Designing a minibinder against a DUF2247 family protein

A cysteine, set in a short helix among prolines, a valine and a phenylalanine, is the most distinctive residue of this site on the DUF2247 family protein from Cellvibrionales. A neighboring helix and loop add a leucine and several charged side chains.

Target sequence: MSKSIDRVAFEYWAGVASKTDIESWAEGELRKDEPHPDACVMFNLSEDEARKQSLRLAEDICKFKPISEQGEKWAKELLKQFCEKLLHEEIAPYEFCRLVQLFDASFLGMRTLDDGSLEYPDWLGDLWNNCDWCDESWTCSNSPHLIEEARKVLRGET

Starting binder, 78 residues: MSKKEKKKVALNILRFAKTALEKQGDPEYARQMLLGYAILDARILGGYAEEIKEIAKLEPERMLEAVKELIEKVEKEN

Modelled complex:
Amino acid sequence: MSKSIDRVAFEYWAGVASKTDIESWAEGELRKDEPHPDACVMFNLSEDEARKQSLRLAEDICKFKPISEQGEKWAKELLKQFCEKLLHEEIAPYEFCRLVQLFDASFLGMRTLDDGSLEYPDWLGDLWNNCDWCDESWTCSNSPHLIEEARKVLRGET
Amino acid sequence: MSKKEKKKVALNILRFAKTALEKQGDPEYARQMLLGYAILDARILGGYAEEIKEIAKLEPERMLEAVKELIEKVEKEN
Repeated sequence: MSKSIDRVAFEYWAGVASKTDIESWAEGELRKDEPHPDACVMFNLSEDEARKQSLRLAEDICKFKPISEQGEKWAKELLKQFCEKLLHEEIAPYEFCRLVQLFDASFLGMRTLDDGSLEYPDWLGDLWNNCDWCDESWTCSNSPHLIEEARKVLRGET
Repeated sequence: MSKKEKKKVALNILRFAKTALEKQGDPEYARQMLLGYAILDARILGGYAEEIKEIAKLEPERMLEAVKELIEKVEKEN
């Protein structure tokens, strides 16, 4: 089964999709009784074009934007998957922290607290601090505070 | 895919190309629609793939005529 266009757009925005995802959506769309006509031209795109078209189609068809209540729900899910990958050393801290920084910048302050301060997305725990100054030299073995925080997030202890 | 599903996909593509030619006056968009199909797995569209690829090579006026003819042919198949 192919992913819905809003899920494809979210994953492209988060940097975890490829053009095969929009191609799979388009293939499934063409099987419908009333498909979207743009499905016919979603093949053979560059990655940049596939990302652009995925975001446009999701907004047009679903009124979906990644920075939204639904996007935040999917971001929580994706973060847990990335915590698993980090703990199993399937991704480097640098790749993990890129996602953390995206989510922090995107979802910080979606709501303002009663005292006028910005609501921090509590599901991120303290990852944004533990990702500070992360670069490509970080490894799981030299970043134990990041690993510890990722475990807390995965366990829901934030 | 079943024979019915392959027929449905082919008709959807052809009807969109017809609309692009007739109502939008956009033969390049129609050609892109037809040729986008050419990179689909042949299992999805079966024998329709070759006919659609040949149509995509035609001049715009001949392309519209051929698309209309193929739609009628496919609609009458069992």

The structures and outcomes described here all came from computational prediction, and none from an assay.

The binder met the target mainly through two helices. Helix 1 lay along the target's L30 to P37, reaching C40, while helix 2 touched its E27 and the stretch from P37 to N44. Each round made one edit to the baseline, the best design up to that point.

1. G36->A, in helix 2, left predicted binding about the same. The glycine had only grazed the target's C40 and F43, whereas the new methyl group rested against both, and binder R43 gained a salt bridge to target E27. The extra contacts brought no clear benefit, and the baseline kept glycine.

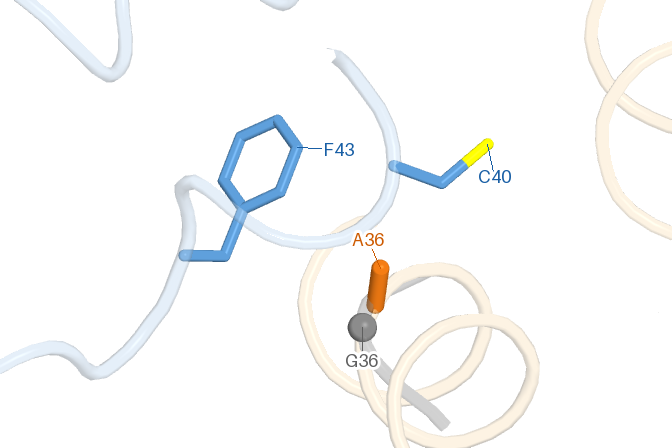
G36->A beside target C40 and F43, with the old side chain in gray, the new one in orange and target residues in blue. Dashes in these pictures mark polar contacts in a single prediction; the description keeps to bonds found in a majority of the models.

2. F16->R, in helix 1, gave a far poorer predicted binder. The phenyl ring had covered the target's P35, H36, P37 and C40, but with arginine the complex could not be modelled with confidence. This largely nonpolar patch probably offered nothing to compensate for burying a charge. The edit was dropped.

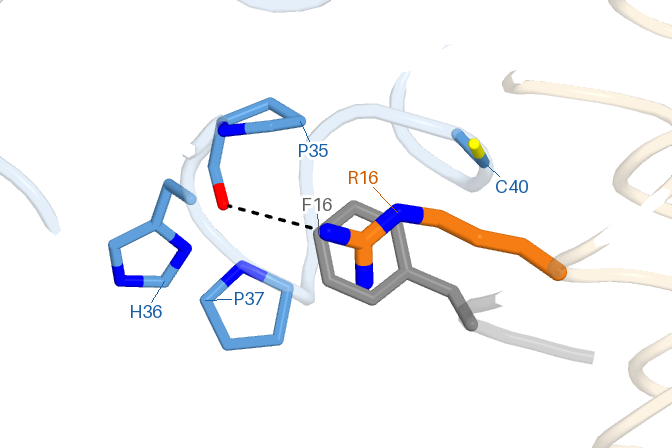
F16->R with target P35, H36, P37 and C40.

3. F16->T also made the design a far poorer predicted binder and was discarded. Again no reliable arrangement of the two proteins emerged. Threonine is uncharged, but it was probably too small and polar to replace the ring over the target's prolines and cysteine.

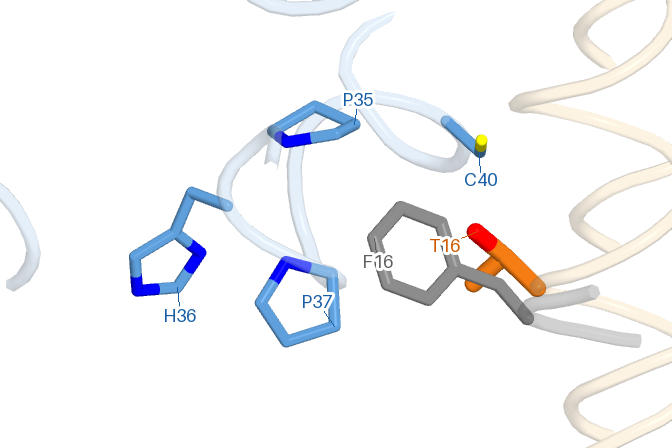
F16->T with target P35, H36, P37 and C40.

4. Y37->G, in helix 2, produced a better predicted binder. The tyrosine had made no consistent contact with the target, and the glycine only brushed its C40; elsewhere, binder K8 gained packing against target D33. These small changes hardly explain the gain, though removing a bulky ring may have let the helix settle more comfortably. This design became the baseline.

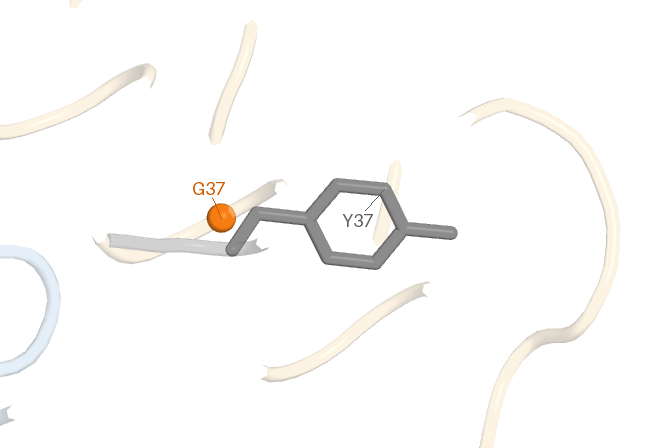
Y37->G, with no target residue near enough to be drawn.

5. K8->H, in helix 1, made little difference to predicted binding. Lysine had hydrogen-bonded to the backbone of target R31, lain against K32 and D33, and formed a salt bridge with D33. Histidine gave up that ion pair but bonded to the backbones of both R31 and K32, perhaps an even exchange. Lysine stayed.

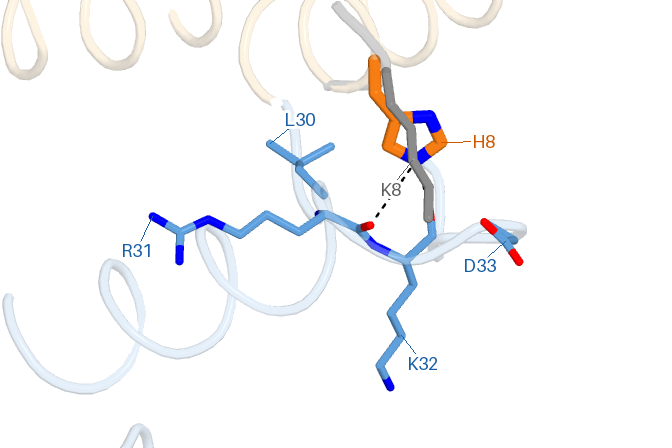
K8->H with target L30, R31, K32 and D33.

6. With R43->H, in helix 2, the design was a poorer predicted binder. In the baseline, the arginine formed a salt bridge with target E23. Histidine, shorter and mostly neutral, found no lasting partner, which suggested that reach and positive charge mattered here. The edit was rejected.

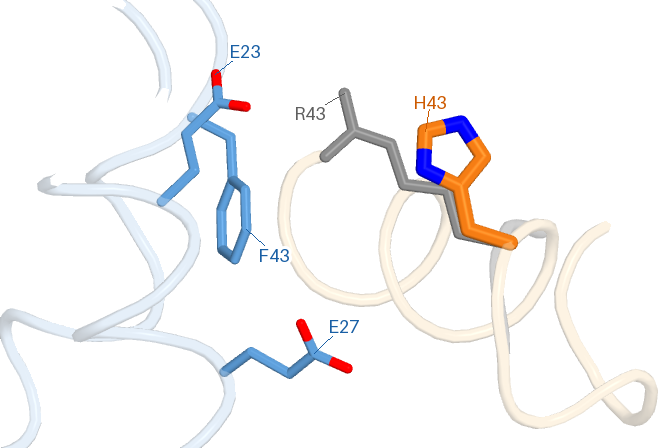
R43->H with target E23, E27 and F43.

7. I13->K, in helix 1, yielded a far poorer predicted binder and was not kept. Isoleucine had packed against target L30, whereas lysine lost that contact and merely skimmed C40. A new hydrogen bond from binder Q32 to target N44 did not make up for it. The likely cost was a charge placed where two hydrophobic side chains had met.

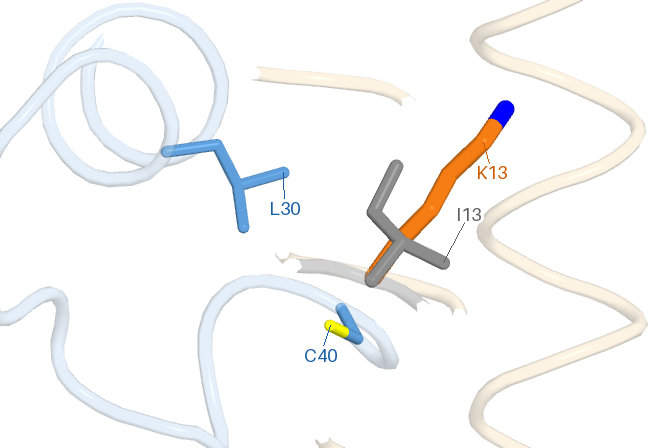
I13->K with target L30 and C40.

8. M33->L, in helix 2, gave a comparable predicted binder. Leucine, similar in size and also nonpolar, covered the target's P37 and C40 as methionine had. Nearby contacts were reshuffled: binder I13 gained target C40, binder F16 traded C40 for L30, and binder Y29 lost its packing on V41. Methionine was retained.

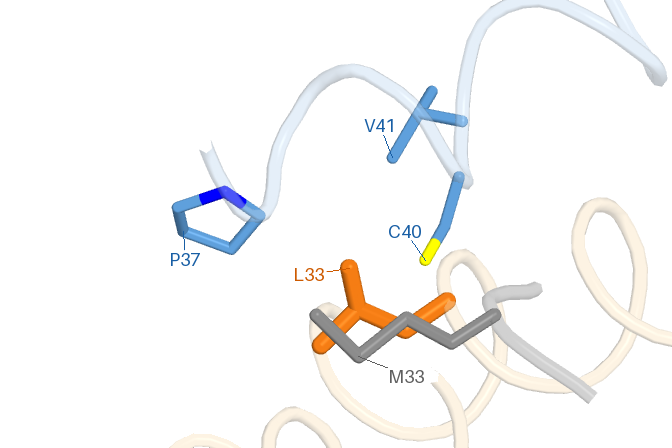
M33->L with target P37, C40 and V41.

9. K8->R was neither a better nor a poorer predicted binder. Arginine preserved the hydrogen bond to the target's R31 backbone and the salt bridge to D33, without lysine's packing against K32 and D33. A polar group able to bond to this loop seemed sufficient. The baseline stood.

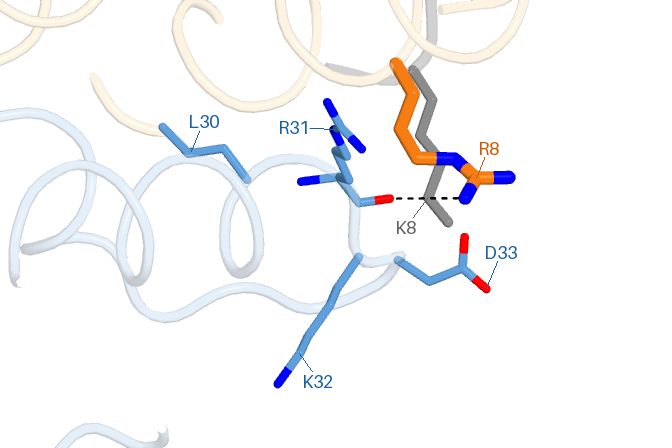
K8->R with target L30, R31, K32 and D33.

10. G37->R resulted in a far poorer predicted binder. Where glycine had scarcely reached the target, arginine paired with its E23 and leaned on its F43, which binder A38 now also touched. However, binder I39 lost the target's F43 and N44, and binder L40 lost E27. The long side chain apparently displaced helix 2, consistent with the earlier benefit of removing tyrosine. Glycine remained.

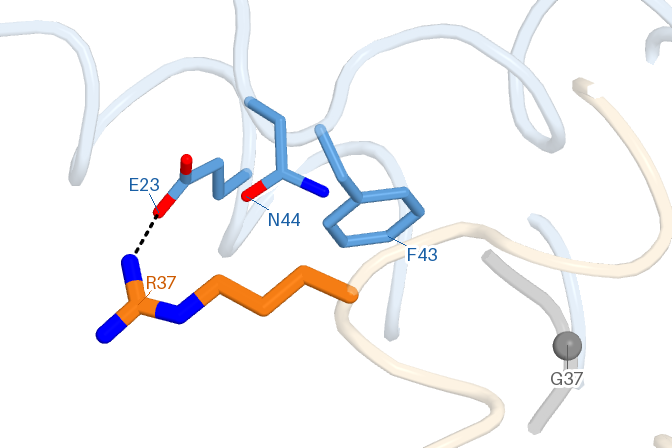
G37->R with target E23, F43 and N44, the old binder superimposed on the new pose.

11. R43->E led to a poorer predicted binder and was set aside. The salt bridge to target E23 disappeared, and the glutamate made no stable contact in its place. Together with the histidine result, this pointed to a preference for positive charge opposite the target's acidic helix.

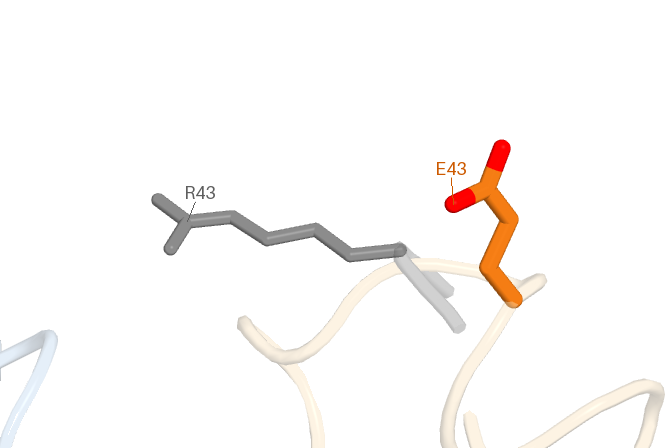
R43->E, with the old binder superimposed on the new pose and no target residue close enough to be drawn.

12. After I39->N, in helix 2, the design was a poorer predicted binder. Isoleucine had rested on the target's F43 and N44, while asparagine only just reached N44. Binder R43 also lost its salt bridge to target E23. A polar amide was presumably a poor partner for the aromatic ring, and isoleucine was kept.

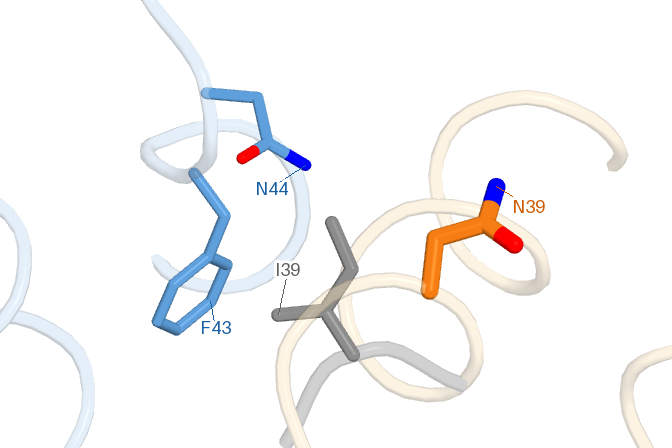
I39->N with target F43 and N44.

13. M33->W gave a far poorer predicted binder and was abandoned. Tryptophan still lay on the target's P37 and C40, but binder F16 lost C40 and binder I39 lost N44. New contacts, from binder I13 to target C40 and binder Q32 to target N44, did not compensate. Since leucine had been tolerated, the indole was probably too bulky.

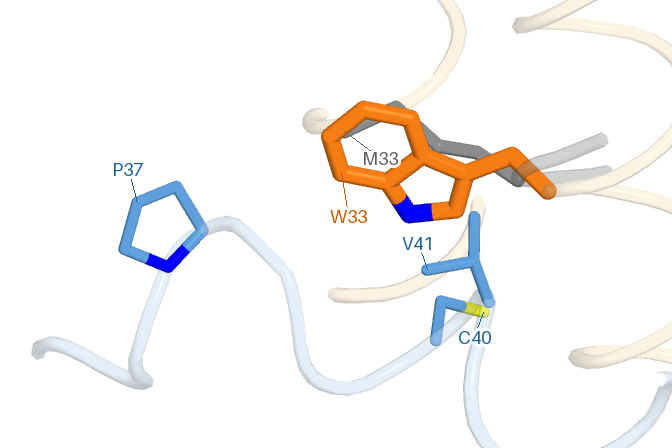
M33->W with target P37, C40 and V41.

14. F16->I made the design a better predicted binder. Isoleucine held the target's P35, P37 and C40 while letting go of H36, and binder M33 gained a contact with target V41. Read alongside the arginine and threonine results, this suggested that the patch needed a hydrophobic partner but not an aromatic one, and that a more compact side chain fitted more snugly. The edit joined Y37->G in the baseline.

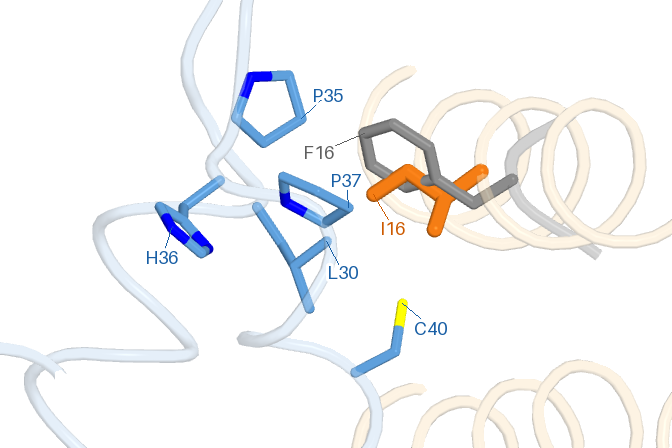
F16->I with target L30, P35, H36, P37 and C40.

15. M33->I left predicted binding essentially unchanged. Methionine had spanned the target's P37, C40 and V41, but isoleucine reached only C40. Binder I13 also lost target L30, and binder I16 lost C40. The contacts do not explain why these losses cost so little. The baseline kept methionine.

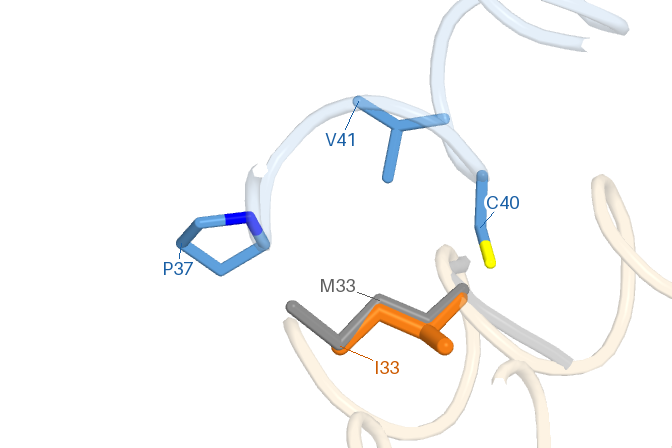
M33->I with target P37, C40 and V41.

16. N12->Q, in helix 1, produced a similar predicted binder. Asparagine had hydrogen-bonded to the backbones of target L30 and K32 and packed against P35. The longer amide kept the K32 bond and the P35 contact but simply rested on L30, while binder K8 and V9 lost some packing. Either amide appeared to serve, and asparagine stayed.

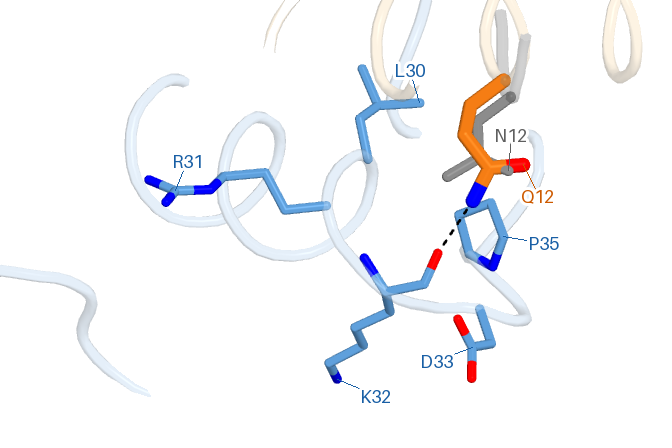
N12->Q with target L30, R31, K32, D33 and P35.

17. V9->M, in helix 1, had no clear effect on predicted binding. Methionine kept valine's contacts with target L30 and R31 and extended to E27. That gain may have been offset as binder M1 and K8 lost packing on target R31 and binder M33 lost P37. Valine was retained.

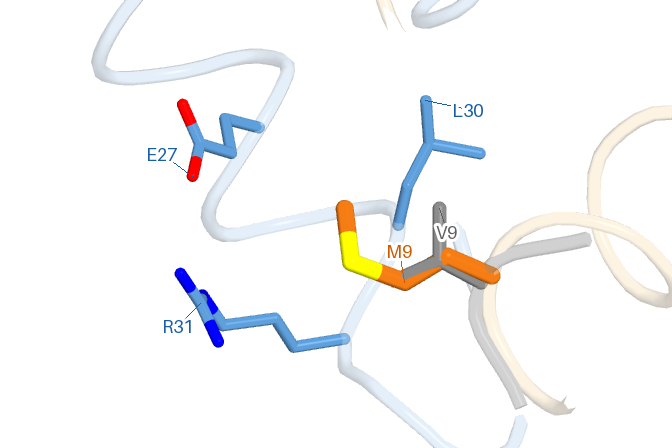
V9->M with target E27, L30 and R31.

18. I13->V gave an equivalent predicted binder and was not adopted. Valine touched the target's L30 and C40, just as isoleucine did in this baseline. Given the lysine result, nonpolar character seemed to matter more here than one extra carbon.

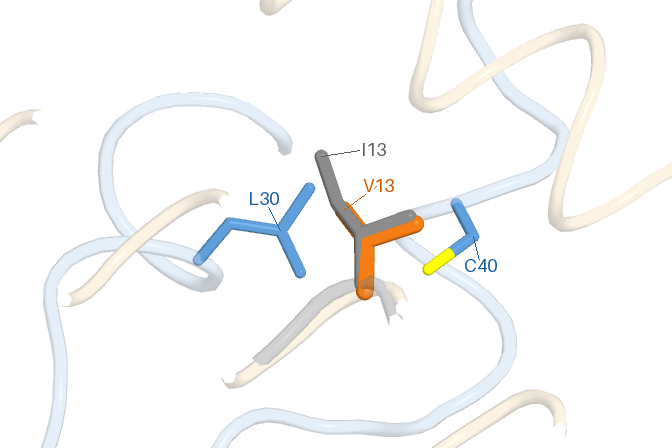
I13->V with target L30 and C40.

The best design overall was that of round 14, carrying Y37->G + F16->I. It was a far better predicted binder than the starting design, and its interface was modelled with confidence.

Final binder: MSKKEKKKVALNILRIAKTALEKQGDPEYARQMLLGGAILDARILGGYAEEIKEIAKLEPERMLEAVKELIEKVEKEN

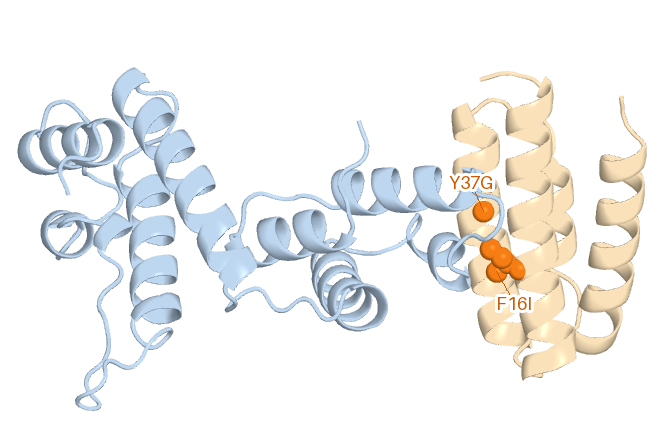
The whole final complex, with the target in pale blue, the binder in pale orange and the side chains that differ from the start as orange spheres.

The predictions favored moderately sized hydrophobic side chains over the target's L30, P35, P37, C40 and F43. On the binder, that meant isoleucine at 16, isoleucine or valine at 13, methionine, leucine or isoleucine at 33, and isoleucine at 39. Around this core they favored arginine at binder position 43, opposite target E23, and hydrogen-bond donors at 8 and 12, facing the backbone of the target's L30 to K32. Positions 8, 9, 12 and 36 accepted the alternatives tried. Binder M1, Y29 and L40 also contacted the target but were never varied.

The predictions disfavored polar or charged side chains at binder positions 13, 16 and 39, tryptophan at 33, and loss of the positive charge at 43. At position 37 they preferred glycine to a large side chain, even one that made a salt bridge of its own.